# Fitting a minibinder to a helical surface of a LysR family regulator

How do you cover a strip of leucines, isoleucines and aromatic rings when polar and charged groups lie all along it? Burying the greasy side chains usually pays, but any polar group that loses its water needs a new partner. That was the problem posed by this site on a LysR family transcriptional regulator from Xenorhabdus griffiniae.

Target sequence: QYSLKIVNFMLSHINGVVMILSKKINHFFSVVECGSFKNASKRIHISPPALCKSISDIEEILEVKLFNRSNKGATLTAQGENLYKYLLPIRDNVESIRSRFLQSKKKKNLK

The starting minibinder had 74 residues, with two helices joined by a loop: MNEKEELEELDLETLKEILETLRRALNHFKKLFEFLEKTGFSSPKAKKFLMAMYKAVKGDYDKAKNAVIKEEKK

All structures and binding changes here came from computational prediction, not from the lab. A script chose the swaps, and each candidate was built on and compared with the incumbent, the best design up to that point.

## 1. E6G

Consider E6G: relative to the starting design, predicted affinity was neither raised nor lowered. E6, in the binder's N-terminal loop, had no stable partner, and glycine only grazed target F101 and K105. The glutamate apparently contributed little. The starting design remained the incumbent.

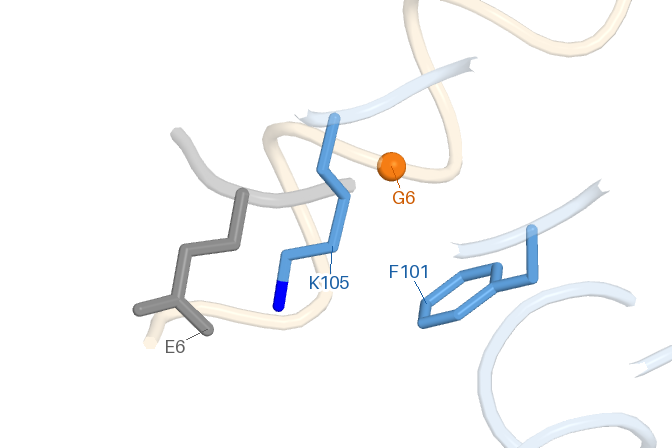
E6G near target F101 and K105, with the old binder laid onto the new pose (old side chain gray, new one orange, target residues blue). The close-ups each come from a single predicted structure, whose polar contacts are dashed; a bond that most other predictions lack is treated as absent in the text.

## 2. F49R

The model said F49R greatly weakened the interface with the target. F49, on binder helix 2, had rested against target I58 and I61, whereas the arginine version could not be placed reliably. A charged group was probably a poor substitute for a ring between hydrophobic side chains. The swap was dropped.

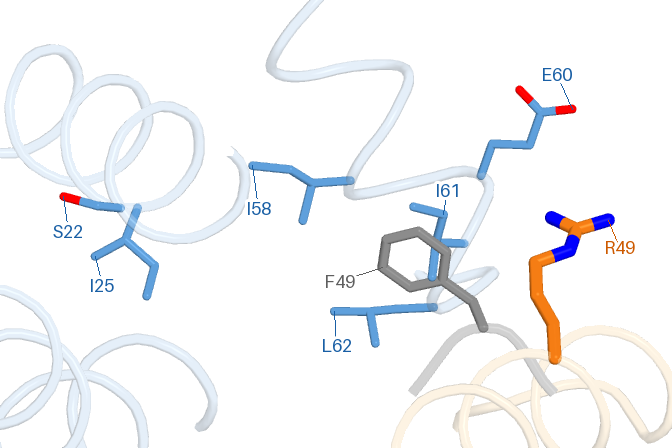
F49R with target S22, I25, I58, E60, I61 and L62.

## 3. E9Q and E17G

Put simply, E9Q with E17G was predicted to make the binder stick much as before. Loop residue 9 went from brushing target L4 to a backbone hydrogen bond with target K108. On helix 1, glycine gave up E17's salt bridge to target R100, and elsewhere binder M53 lost contact with target L21. Gains and losses may have cancelled, or all been small. Neither swap was kept.

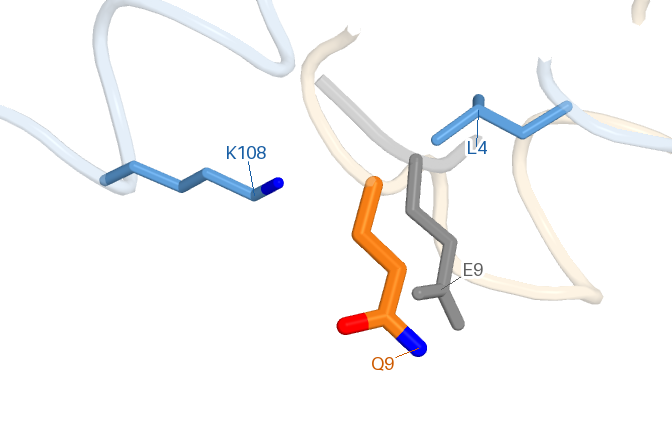
E9Q with target L4 and K108.

## 4. K63S

What was modeled here was K63S, and it appeared to leave binding unaffected. K63, on helix 2, had lain against target F9 and H13 and hydrogen bonded to the histidine. The shorter serine touched target M10 instead, suggesting that the lysine's contacts were dispensable. The incumbent stayed.

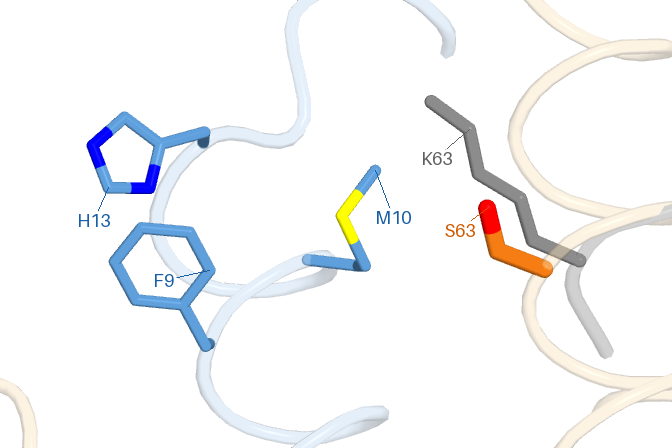
K63S with target F9, M10 and H13.

## 5. E71D and K74D

What E71D with K74D did to predicted binding was reduce it. Near the end of helix 2, E71 had skimmed target S3, and D71 skimmed Y2 and S3. The binder's last residue lost its faint contact with target Q1. Such marginal contacts did not explain the loss, though aspartate's low helix propensity might have mattered. Both swaps were discarded.

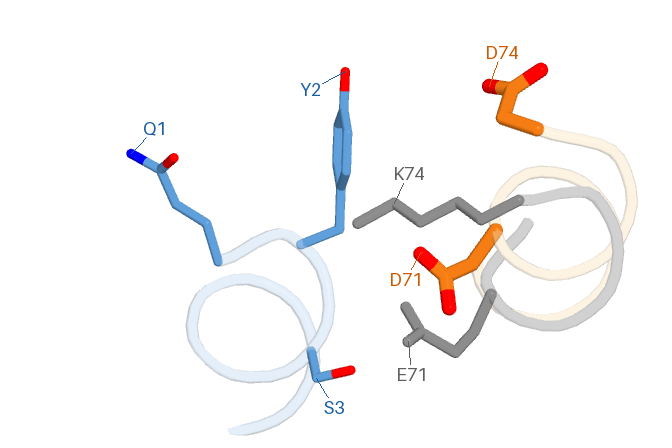
E71D and K74D with target Q1, Y2 and S3.

## 6. L22Y and M53D

Consider L22Y with M53D: relative to the incumbent, predicted affinity was raised. On helix 1, tyrosine kept leucine's contact with target I97. On helix 2, aspartate sat against target L21 as methionine had, and added a hydrogen bond to the backbone of target S22. Binder I18 also gained target R100, while binder S43 left target E63.

A carboxylate suits an exposed backbone NH in a loop, so the new bond was a plausible contributor, but neither swap was tested alone. Both were carried forward.

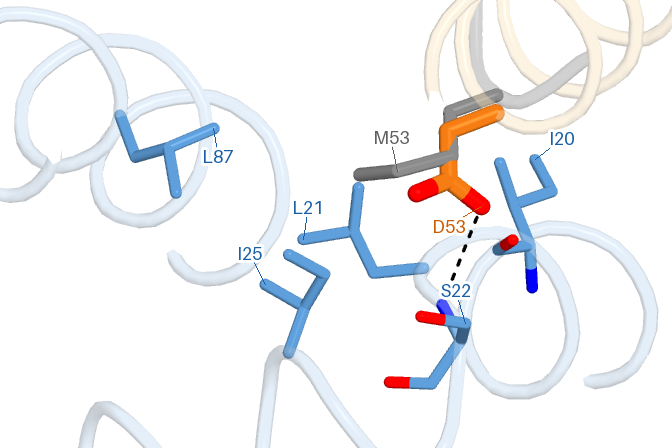
M53D with target I20, L21, S22, I25 and L87.

## 7. D11K and A56N

The model said D11K with A56N left the interface about as strong as before. Loop position 11 had no lasting contact with either charge, and position 56 on helix 2 still only grazed target I20. The pose shifted, bringing binder L15, I18 and D60 against target I6, M10 and F9, respectively, and taking I18 off target R100. The rearrangement brought no predicted advantage, and the incumbent stayed.

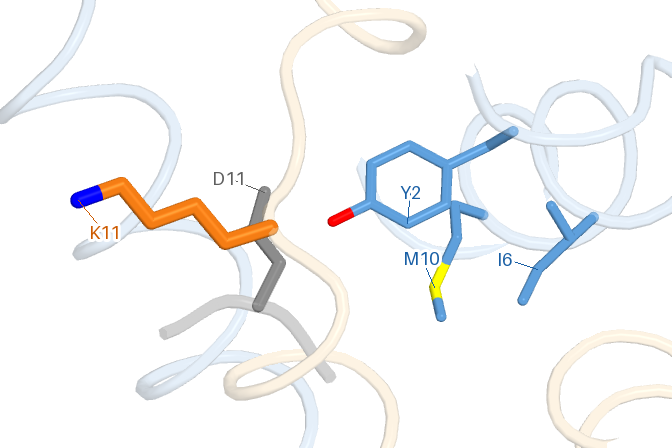
D11K with target Y2, I6 and M10.

## 8. E8K

Put simply, E8K left the binder sticking just as before in the prediction. Neither glutamate nor lysine at this N-terminal loop position held on to the target, which probably explained why reversing the charge mattered so little. It was not kept.

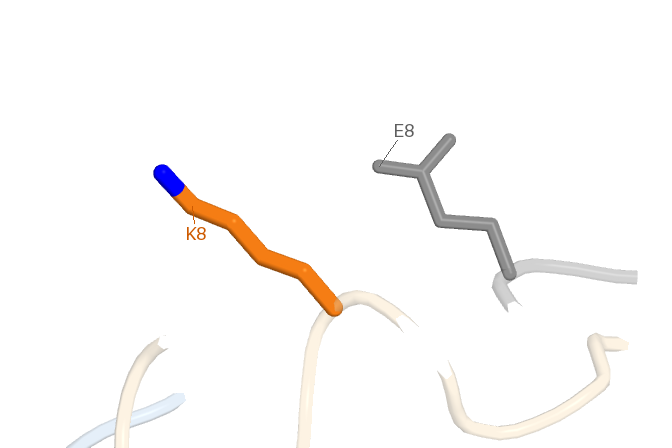
E8K with the old binder laid onto the new pose and no target residue close enough to draw.

## 9. H28N and K45P

What was modeled in this case was H28N with K45P, and binding appeared unaffected. On helix 1, H28 had covered target P89 and I90. Asparagine kept I90 and hydrogen bonded to target N93, which also gained packing and a backbone hydrogen bond with binder A25. On helix 2, proline retained little of K45's contact with target I61. The polar gains may have offset the lost packing. Neither swap was adopted.

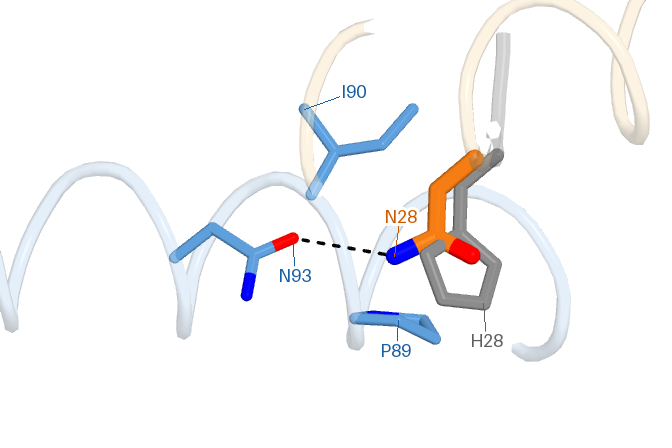
H28N with target P89, I90 and N93.

## 10. T21S and H28I

What T21S with H28I did to computed binding was essentially nothing. Both sat on helix 1. Serine kept threonine's contact with target I97 but traded N93 for a hydrogen bond to S96. Isoleucine added target Y86 to the P89 and I90 that histidine had touched. Touching more residues evidently did not guarantee a better design, and the incumbent stood.

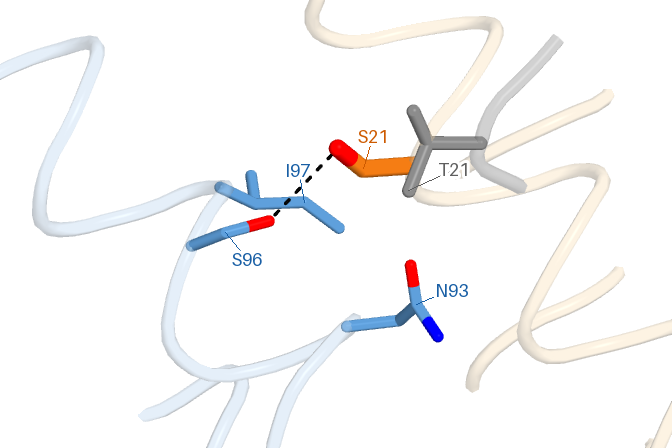
T21S with target N93, S96 and I97.

## 11. F41I

Consider F41I: predicted affinity rose above the incumbent's. In the loop between the binder's helices, F41 had been leaning on the polar target residue Q79. Isoleucine settled against target L62 and V64 instead, although binder I18 lost target F101. The smaller, branched side chain seemed a better match for that aliphatic patch. F41I joined L22Y and M53D in the incumbent.

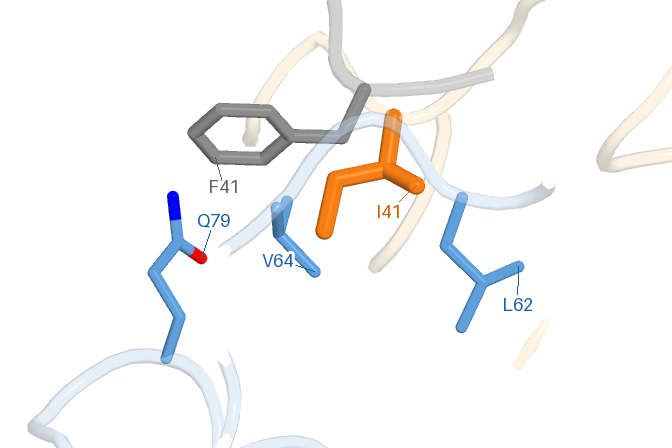
F41I with target L62, V64 and Q79.

## 12. A25F and K31H

The model said A25F with K31H severely weakened the interface. On helix 1, A25 had lightly touched target I90 and N93, and K31 had lain against target Y86. No dependable pose emerged for the variant. My guess is that a phenyl ring could not fit where a methyl group already reached the target, but the two swaps were not separated. Both were dropped.

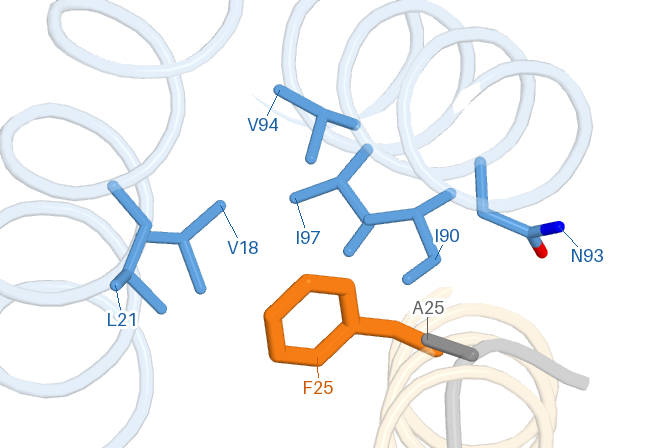
A25F with target V18, L21, I90, N93, V94 and I97.

## 13. M1P and V57A

Put simply, M1P with V57A was predicted to make the binder stick far less tightly. Position 1 had no regular partner before or after. On helix 2, V57 had packed against target I20, a contact that alanine lost.

Binder D53 and T21 also lost their hydrogen bonds to target S22 and R100, respectively. New contacts, including a salt bridge from binder E8 to target K108, did not compensate. Removing valine's methyl groups may have loosened the neighboring interface, although M1P could not be ruled out. The incumbent stayed.

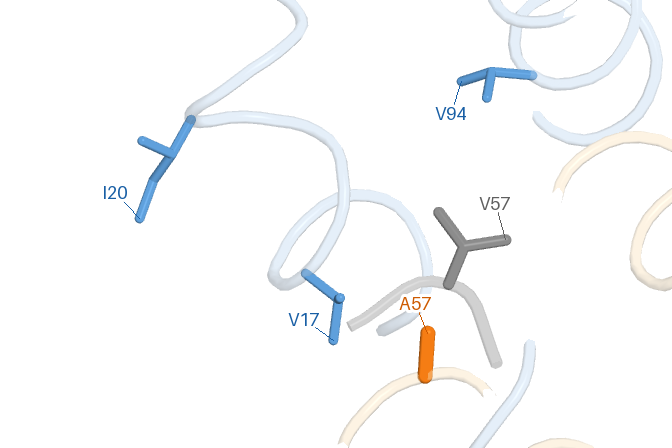
V57A with target V17, I20 and V94.

## 14. T21D

What was modeled here was T21D, and it appeared to leave binding unchanged. On helix 1, threonine had touched target N93 and I97 and hydrogen bonded to R100. Aspartate packed against I97 and R100, hydrogen bonded to S96 and formed a salt bridge with R100. The cost of stripping water from the charges may have consumed the benefit of pairing them. This candidate was set aside.

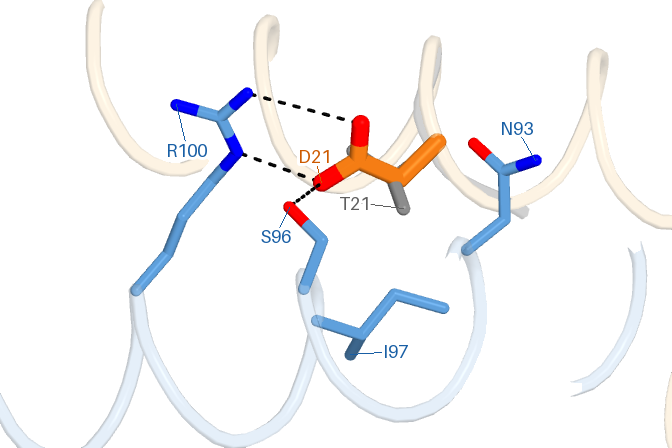
T21D with target N93, S96, I97 and R100.

## 15. E6N and A67I

What E6N with A67I did to predicted binding was next to nothing. Loop residue 6 lost its glancing contacts with target K108 and N109. On helix 2, position 67 moved from target S3 to I6, a reasonable partner for isoleucine. Binder I18, K63 and E71 picked up target F101, F9 and Y2, respectively. The contacts did not reveal why this extra packing earned nothing, and neither swap was kept.

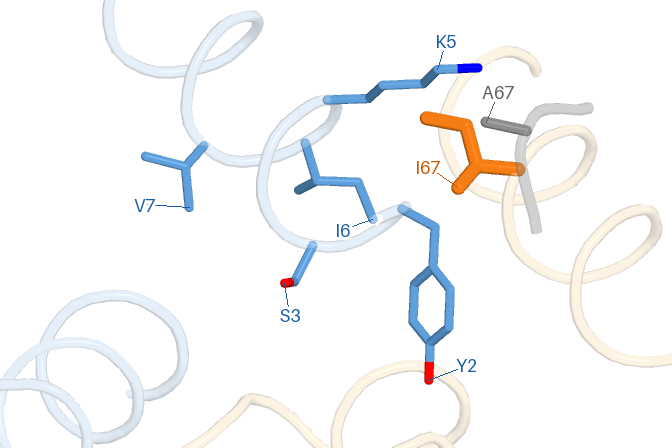
A67I with target Y2, S3, K5, I6 and V7.

## 16. T21D and K31P

Consider T21D with K31P: relative to the incumbent, predicted affinity was raised. D21 again replaced threonine's hydrogen bond to target R100 with a salt bridge, and packed against S96, I97 and R100. P31 lay against target Y86 as lysine had, while neighboring binder L32 gained target L87.

Since T21D alone had been neutral on the same incumbent, K31P seemed to make the difference, by itself or together with the aspartate. Proline usually disturbs a helix, but here it might have adjusted helix 1 so that L32 fitted more closely. Both swaps were carried forward.

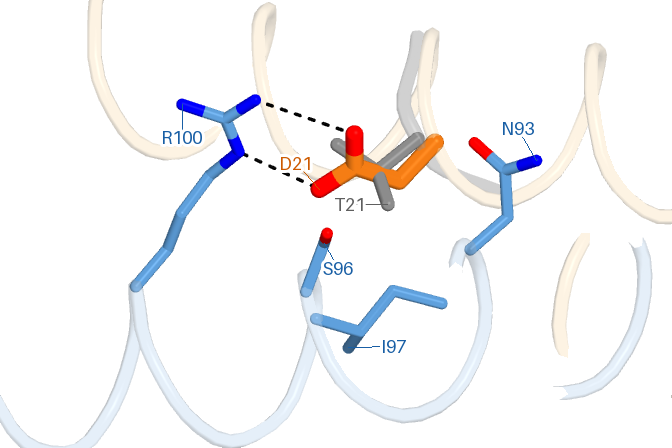
T21D in the paired candidate, with target N93, S96, I97 and R100.

## 17. F29Y

The model said F29Y weakened the interface. Both rings, on helix 1, packed against target I90, so the contacts alone gave no explanation. Tyrosine adds only a hydroxyl, which may have been costly to bury in hydrophobic surroundings without a partner. F29 was retained.

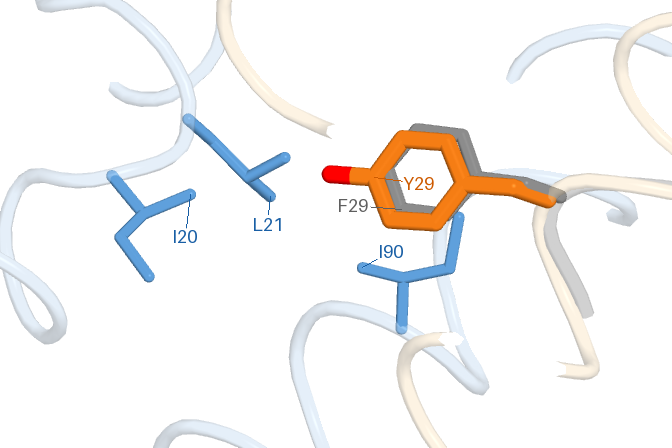
F29Y with target I20, L21 and I90.

## 18. A56V

Put simply, A56V was predicted to leave the binder sticking as before. Valine on helix 2 only brushed target I20, as alanine and asparagine had, suggesting a tolerant position at the rim. Far away in the chain, binder E8 gained a backbone hydrogen bond with target K105, and binder E9 met target K5. The swap was not kept.

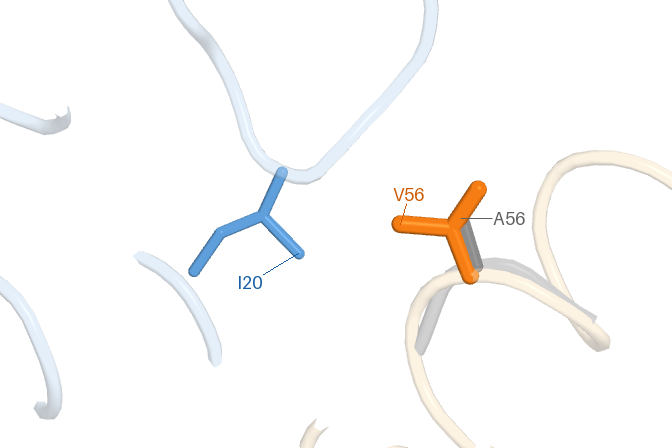
A56V with target I20.

## The final design and what the target wants

The best design was candidate 16, carrying T21D, L22Y, K31P, F41I and M53D. Its predicted binding was far better than the starting design's, and its interface was modeled with confidence.

Final sequence: MNEKEELEELDLETLKEILEDYRRALNHFKPLFEFLEKTGISSPKAKKFLMADYKAVKGDYDKAKNAVIKEEKK

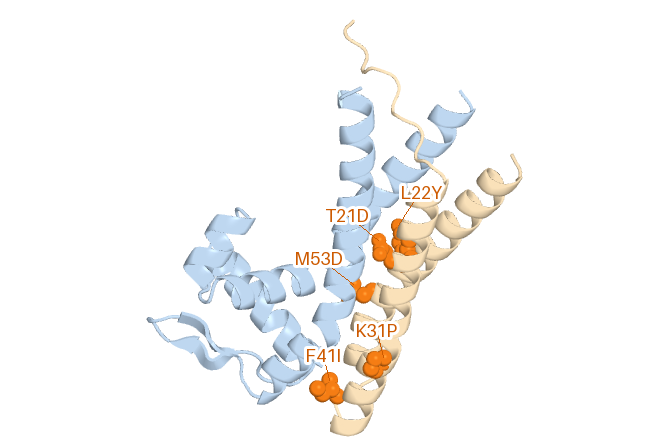
The whole final complex, with the target pale blue, the binder pale orange and side chains that differ from the start as orange spheres.

The predictions favored a closely fitted hydrophobic core. That meant binder F49 against target K24, I25 and I61, binder V57 against target I20, and a branched aliphatic residue at binder position 41 against target L62 and V64. Along helix 1, binder F29 covered target I90, while binder P31, L32 and F35 gathered around target Y86.

Beside that core, they favored designs whose acidic side chains had specific partners: binder D53 at the backbone of target S22, and binder D21 at target R100. D53 arrived together with Y22, which ended up against target I20 and I97, and D21 gave no gain without P31.

The predictions argued against arginine at binder position 49 and tyrosine at 29. With less certainty, because the swaps came in pairs, they also disfavored bulk at 25, a smaller side chain at 57, and aspartates at 71 and 74. The swaps tried at binder positions 6, 8, 9, 11, 56, 63 and 67 made little predicted difference, even when they added contacts.